The binder covers a surface made of the target's N-terminal strand and the faces of two nearby helices, where a hydrophobic patch is bordered by charged side chains. The target is a RelE/ParE family toxin from a type II toxin-antitoxin system in Pseudonocardiaceae, and the binder is a 75-residue, two-helix minibinder.

Target: MRQPIWRYYEAPGGGQTAAREIAKELGGDVRLVAKLAGLQDRITSGETLPRDCTPLGDGLVEARLSVQRNEWRLFYAVREDGLVLLALCFAAKKSQTIPRMIKQARKRLAEWDRRV

Starting binder: SMKERIVRFLERQRRIALAILTAPVLLADIIIEKNTGKKNEKKADKLFKEVNEFHEREQEKINDFFDREIEKVRQ

Computed backbone of the complex, before any changes:
């Protein structure tokens, strides 16, 4: 069975590069990198744990990452008939509210969906 | 059956190959920020766009390879 691929959002004219934003948030912390890569692998393989994900509608999903006492959220969308997992934003809960992360993710997803 | 065991092995190898590709993307900022500095945001974004495009192509190559190998087994 073909596995979906990960894509990372970027604005058409440049900037708003989710891969860069995520990598900067992780700061090269090997534990965080391993945890997020593991979460993405479980999502790709359809083997998510009970607390990994909450669907938000329209293919948008909230994924959770906890390390020690800190929590992050990855917002991604399922697109192209399940063949693409689009990473939209990633942030620490202590740094940004969930509603604001969702608003950013929805704005990016709407822009992505308007592409022809 | 032997075919089913071979397919499961190939699917496991596909999953491992795809998972390995995630870490370089998540670590790329260490190298890209070092080479571009904080003042050249546009260059850093361009380099990350290239990382994204490479990552997408390599995932597709992996899927195409394993799709072909699994099809051979199932024929």
């Amino acid at each position: 069975m073909r596995q979906p691929i990960w894509r990372y959002y970027e604005a058409p004219g440049g900037g708003q590069t989710a891969a860069r934003e995520i990598a900067k948030e992780l700061g090269g912390d090997v534990r965080l990198v391993a945890k997020l890569a593991g979460l993405q692998d479980r999502i790709t393989s359809g083997e998510t744990l009970p607390r990994d994900c909450t669907p938000l509608g329209d293919g948008l999903v909230e994924a959770r990452l906890s390390v020690q006492r800190n929590e992050w959220r990855l917002f991604y969308a399922v697109r192209e008939d399940g063949l693409v997992l689009l990473a939209l934003c990633f942030a620490a809960k202590k740094s940004q509210t969930i509603p604001r992360m969702i608003k950013q993710a929805r704005k990016r997803l709407a822009e992505w969906d308007r592409r022809v | 059956s032997m075919k089913e065991r071979i397919v499961r092995f190939l699917e496991r190898q596909r999953r491992i190959a795809l998972a390995i590709l995630t870490a370089p993307v998540l670590l790329a900022d260490i190298i890209i920020e070092k080479n571009t500095g904080k003042k050249n945001e546009k260059k850093a974004d361009k380099l990350f766009k290239e990382v994204n495009e490479f990552h997408e192509r390599e995932q597709e190559k992996i899927n195409d390879f394993f799709d072909r190998e699994i099809e051979k087994v199932r024929q």

All structures and binding outcomes here are predicted, not measured. Each mutant is built on the best design so far, the incumbent, and compared with it. Residues belong to the binder unless marked as the target's.

## Val25 to Gly

The predicted effect of Val25 to Gly is better binding. Helix 1 gives up its contact with target Tyr8, and Arg15 loses its polar contacts, but Thr22 gains a hydrogen bond to target Asp41 and Ile30 reaches target Ala23. Removing the side chain may let the helix settle closer. This mutant becomes the incumbent.

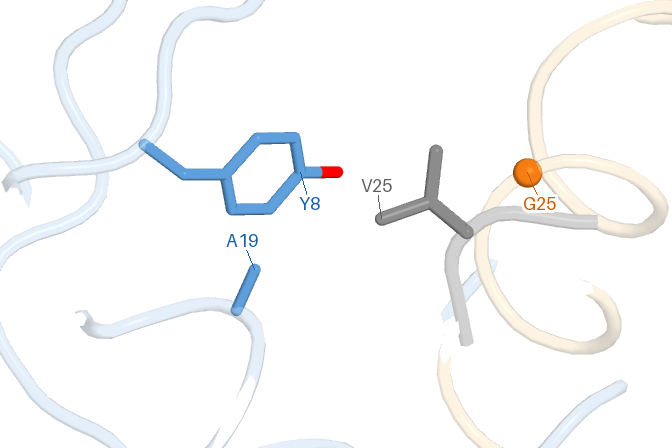
Val25 to Gly beside target Tyr8 and Ala19, with the old side chain gray, the new one orange and target residues blue. These views use one predicted model apiece and draw its polar contacts as dashes; some don't hold up in repeat predictions, and the text doesn't count them.

## Ala19 to Ile

With Ala19 changed to Ile, the binder is expected to bind less strongly. Both residues touch target Asp41, so the contacts don't explain it, though a branched hydrocarbon may crowd that carboxylate.

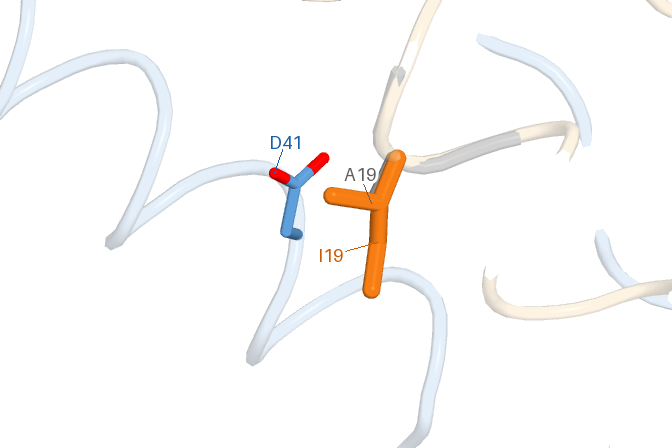
Ala19 to Ile beside target Asp41.

## Lys49 to Arg

Lys49 to Arg leaves predicted affinity about the same. On helix 2, Lys only grazes target Glu10, whereas Arg forms a salt bridge, perhaps too exposed to add much. Lys49 stays.

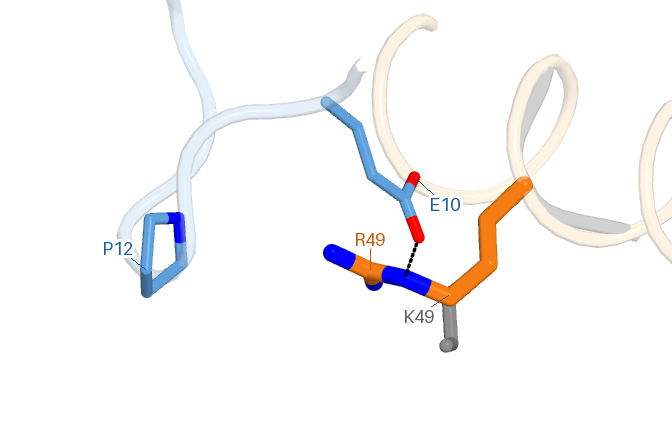
Lys49 to Arg with target Glu10 and Pro12.

## Glu11 to Tyr, Ala23 to Phe

Glu11 to Tyr with Ala23 to Phe probably impairs binding severely, by prediction. Phe23 expands a marginal contact to cover target Val33, Ala34 and Ala37. However, Tyr11 loses the hydrogen bond to the target's Met1 backbone, and Thr22 loses its bond to target Asp41. Either change could be responsible.

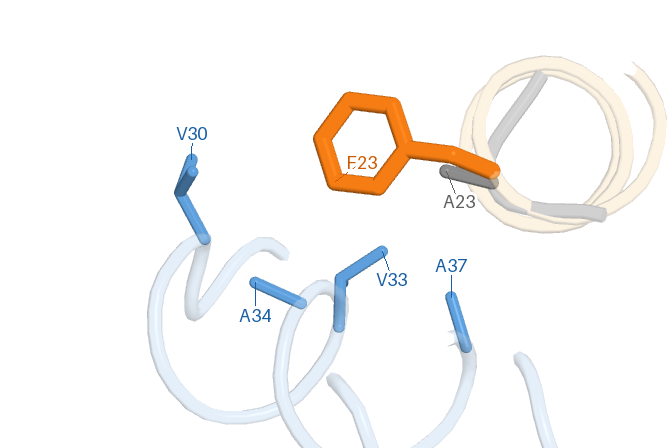
Ala23 to Phe with target Val30, Val33, Ala34 and Ala37.

## Leu26 to Val

The mutant carrying Leu26 to Val falls far short of the incumbent in predicted binding. Leu sits among target Leu26, Val33, Leu36 and Ala37, while the shorter Val reaches only target Val33. That likely leaves the hydrophobic patch underfilled.

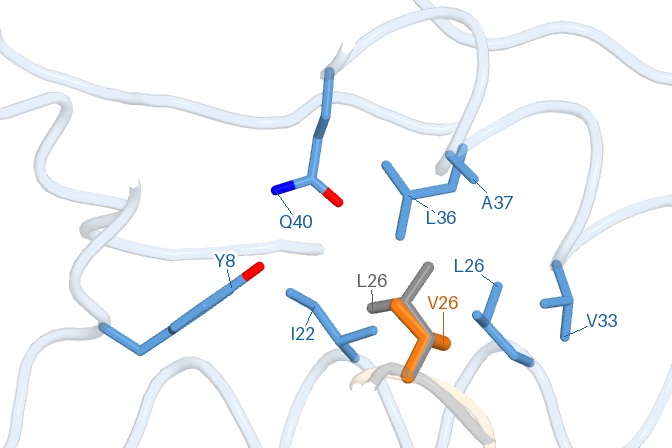
Leu26 to Val amid target Leu26, Val33, Leu36 and Ala37.

## Ala19 to Val, Glu56 to Met

The computed effect of Ala19 to Val with Glu56 to Met is weaker binding. Val19 again puts a branched group against target Asp41. Met56 still lies along target Arg7 but cannot form Glu's salt bridge. Both may cost something.

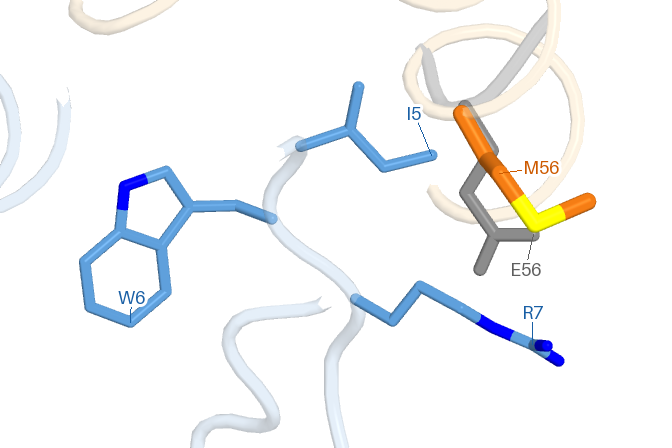
Glu56 to Met with target Ile5, Trp6 and Arg7.

## Glu33 to Asp, Asn63 to Gln

Change Glu33 to Asp and Asn63 to Gln, and predicted binding drops sharply. The shorter Asp33 trades a salt bridge with target Arg20 for one with target Lys24, and Gly37's backbone bond to that arginine disappears. Gln63 keeps the hydrogen bond to the target's Gln3 backbone. The losses at target Arg20 may matter, but neither change is isolated.

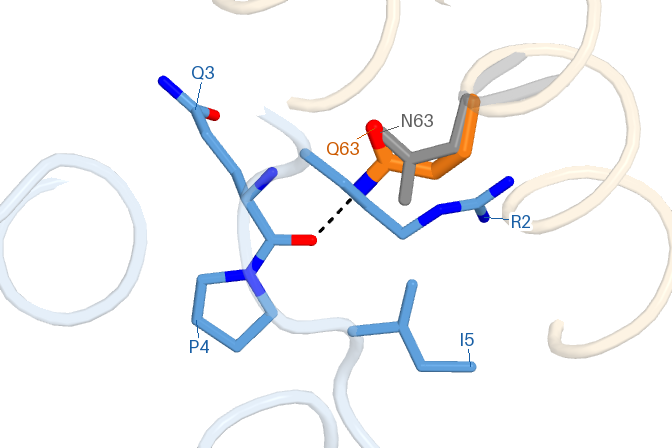
Asn63 to Gln with target Arg2, Gln3, Pro4 and Ile5.

## Glu11 to Arg, Glu33 to Tyr

Glu11 to Arg plus Glu33 to Tyr compromises modelled affinity. Arg11 only brushes target Met1 and loses the backbone hydrogen bond. Tyr33 gives up the salt bridge but lies against target Arg20, Ala23 and Lys24. Their separate costs are unknown.

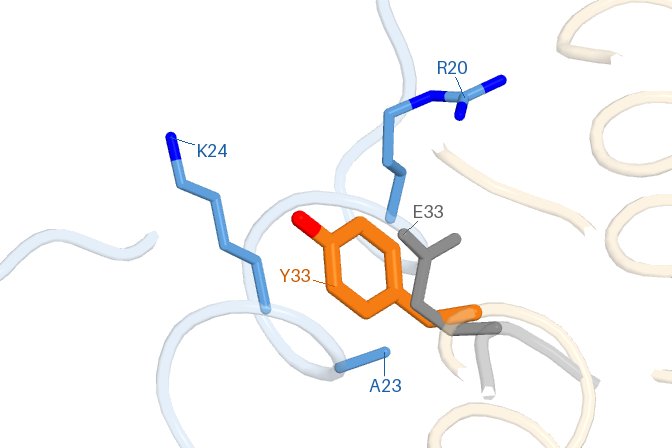
Glu33 to Tyr with target Arg20, Ala23 and Lys24.

## Ala23 to Leu, Phe48 to Met

Ala23 to Leu with Phe48 to Met likely makes no real difference to predicted binding. Leu23 only skims target Val33. Met48 keeps Phe's contacts with target Ala19 and Arg20, swapping target Ala23 for Gln16, so a flexible hydrophobe seems adequate here. Neither change is kept.

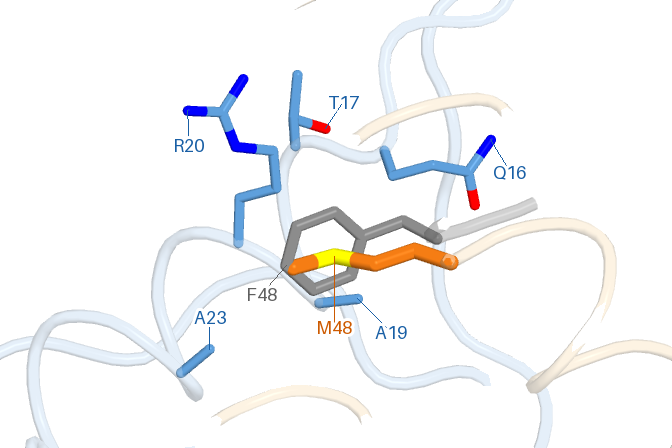
Phe48 to Met with target Gln16, Ala19, Arg20 and Ala23.

## Glu11 to Lys, Glu56 to Ile

Carrying Glu11 to Lys and Glu56 to Ile, the binder trails the incumbent in computed affinity. Lys11 loses steady contact with the target, and Ile56 touches target Arg7 without a salt bridge. Both acids seem suited to this basic N-terminal stretch, though their contributions can't be separated.

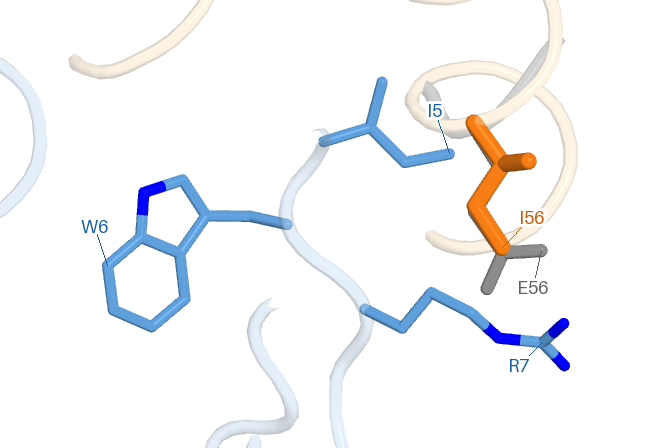
Glu56 to Ile with target Ile5, Trp6 and Arg7.

## Glu11 to Tyr, Arg14 to His

The expected effect of Glu11 to Tyr with Arg14 to His is reduced binding. His14 lets go of target Gln3, and Tyr11 moves there from target Met1. The binder shifts, bringing Arg12 and Ile16 to target Asp41 while Leu18 and Ala19 lose their contacts.

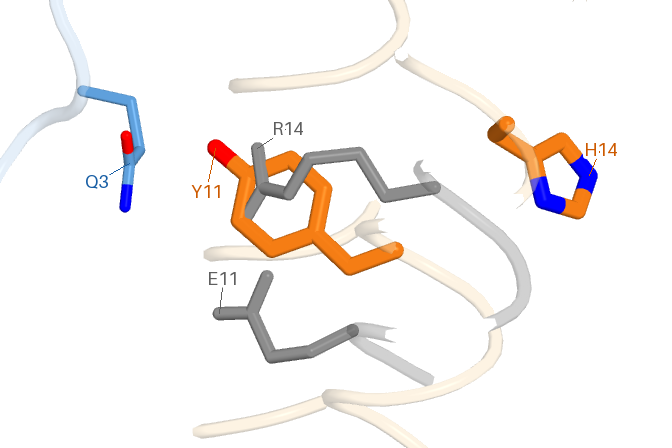
Glu11 to Tyr and Arg14 to His near target Gln3, with the old binder laid onto the new pose.

## Arg14 to Ile

If Arg14 becomes Ile, the binder is predicted to bind far less strongly. Ile loses the contact with target Gln3, the pose shifts, and Glu11 and Leu18 also leave the target's N-terminus. Arg's long side chain apparently helps hold this end of helix 1 in register.

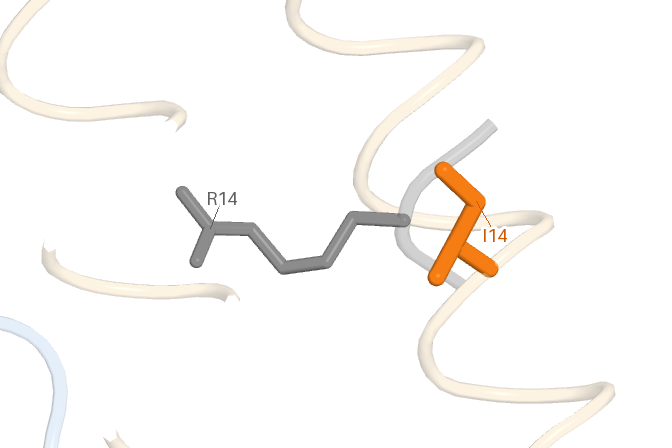
Arg14 to Ile, with the old binder laid onto the new pose and no target residue close enough to draw.

## Arg14 to His, Ala44 to Tyr

Arg14 to His plus Ala44 to Tyr cuts predicted affinity heavily. His14 does touch target Gln3 this time, so that contact alone seems insufficient. Tyr44 finds no steady partner where Ala grazed target Arg20. Glu11, Gly37 and Asn63 also lose contacts, and the blame can't be divided.

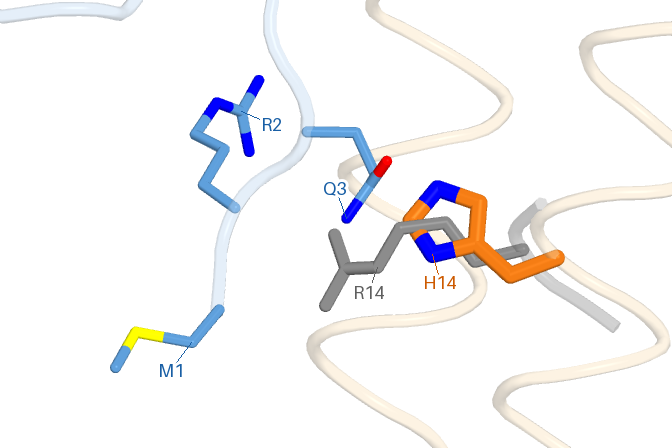
Arg14 to His with target Met1, Arg2 and Gln3.

## Asp29 to Phe, Glu33 to Tyr

Asp29 to Phe with Glu33 to Tyr probably improves binding, going by the prediction. Asp29 hardly meets the target, whereas Phe packs against target Ala19 and Tyr8, the ring Val25 once touched. Tyr33 exchanges its salt bridge for packing along target Arg20, Ala23 and Lys24, and Asn52 gains a hydrogen bond to the target's Tyr8 backbone. Burying more nonpolar surface plausibly helps, but the credit belongs to the pair. Both changes enter the incumbent.

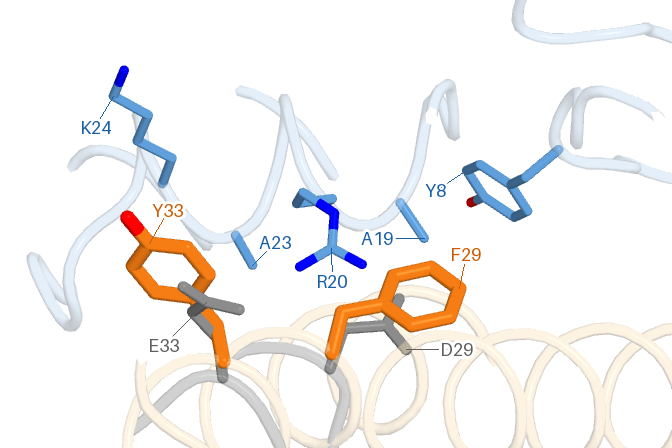
Asp29 to Phe and Glu33 to Tyr with target Tyr8, Ala19, Arg20, Ala23 and Lys24.

## Arg14 to Val, Asp45 to Glu

The mutant with Arg14 to Val and Asp45 to Glu is predicted to bind much worse than the incumbent. Glu45 preserves the salt bridge to target Arg20 and the hydrogen bond to the target's Gly15 backbone. Val14 loses target Gln3, the pose shifts and Glu11 leaves target Met1. The resemblance to Ile14 points toward position 14.

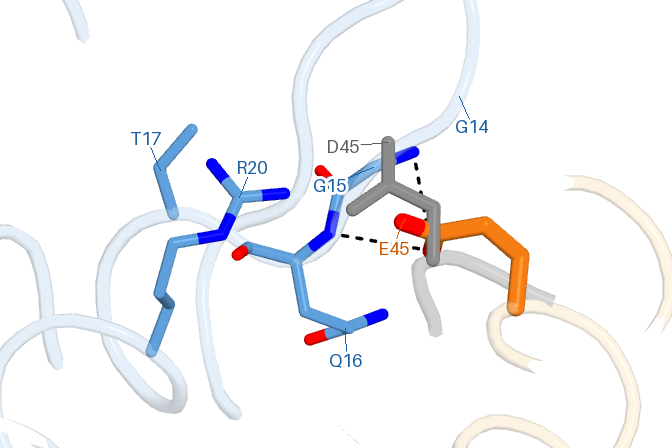
Asp45 to Glu with target Gly14, Gly15 and Arg20.

## Glu11 to Arg, Lys49 to Arg

The modelled effect of Glu11 to Arg with Lys49 to Arg is weaker binding. Arg49 touches target Glu10 as Lys does, while Arg11 again loses the hydrogen bond to target Met1. Since Arg49 alone was neutral on the earlier incumbent, Arg11 is the likelier cause.

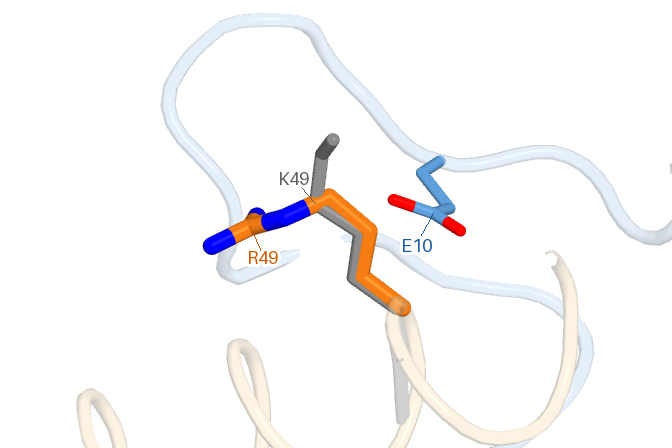
Lys49 to Arg beside target Glu10.

## What this target wants

The best design carries Val25 to Gly, Asp29 to Phe and Glu33 to Tyr. It is predicted to bind far better than the start, with a confidently modelled interface.

Final binder: SMKERIVRFLERQRRIALAILTAPGLLAFIIIYKNTGKKNEKKADKLFKEVNEFHEREQEKINDFFDREIEKVRQ

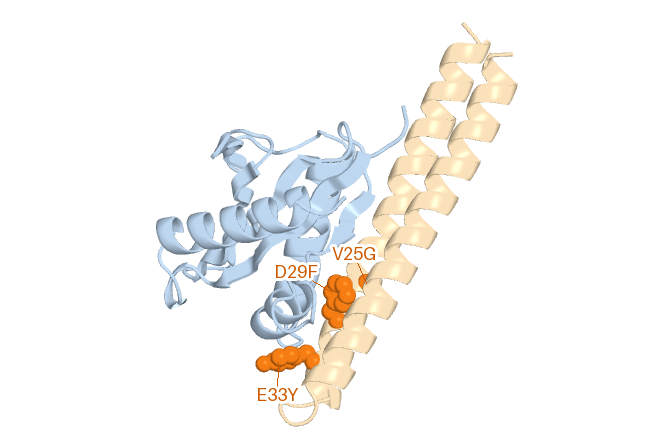
The final complex, with the target pale blue, the binder pale orange and side chains that differ from the start as orange spheres.

The predictions favor a nonpolar center on helix 1: Leu26 long enough to fill the patch around target Val33 and Leu36, Gly over Val at 25, and aromatics at 29 and 33 covering target Tyr8 and the helix bearing target Arg20. Position 19 does best staying small beside target Asp41.

At the target's N-terminus they favor Arg14 against target Gln3 and Glu11 bonded to the target's Met1 backbone, although Glu11 is only ever replaced alongside another change. Helix 2 supplies acids for the target's arginines: Asp45 for Arg20, Glu56 for Arg7, and Asp64 and Asp67 for Arg2, the last pair untested. Positions 48 and 49 appear to tolerate similar side chains.

They argue against shortening Leu26, replacing Arg14, branching at 19 and, less directly, removing the acids at 11 and 56. An added salt bridge is no guarantee of better predicted binding.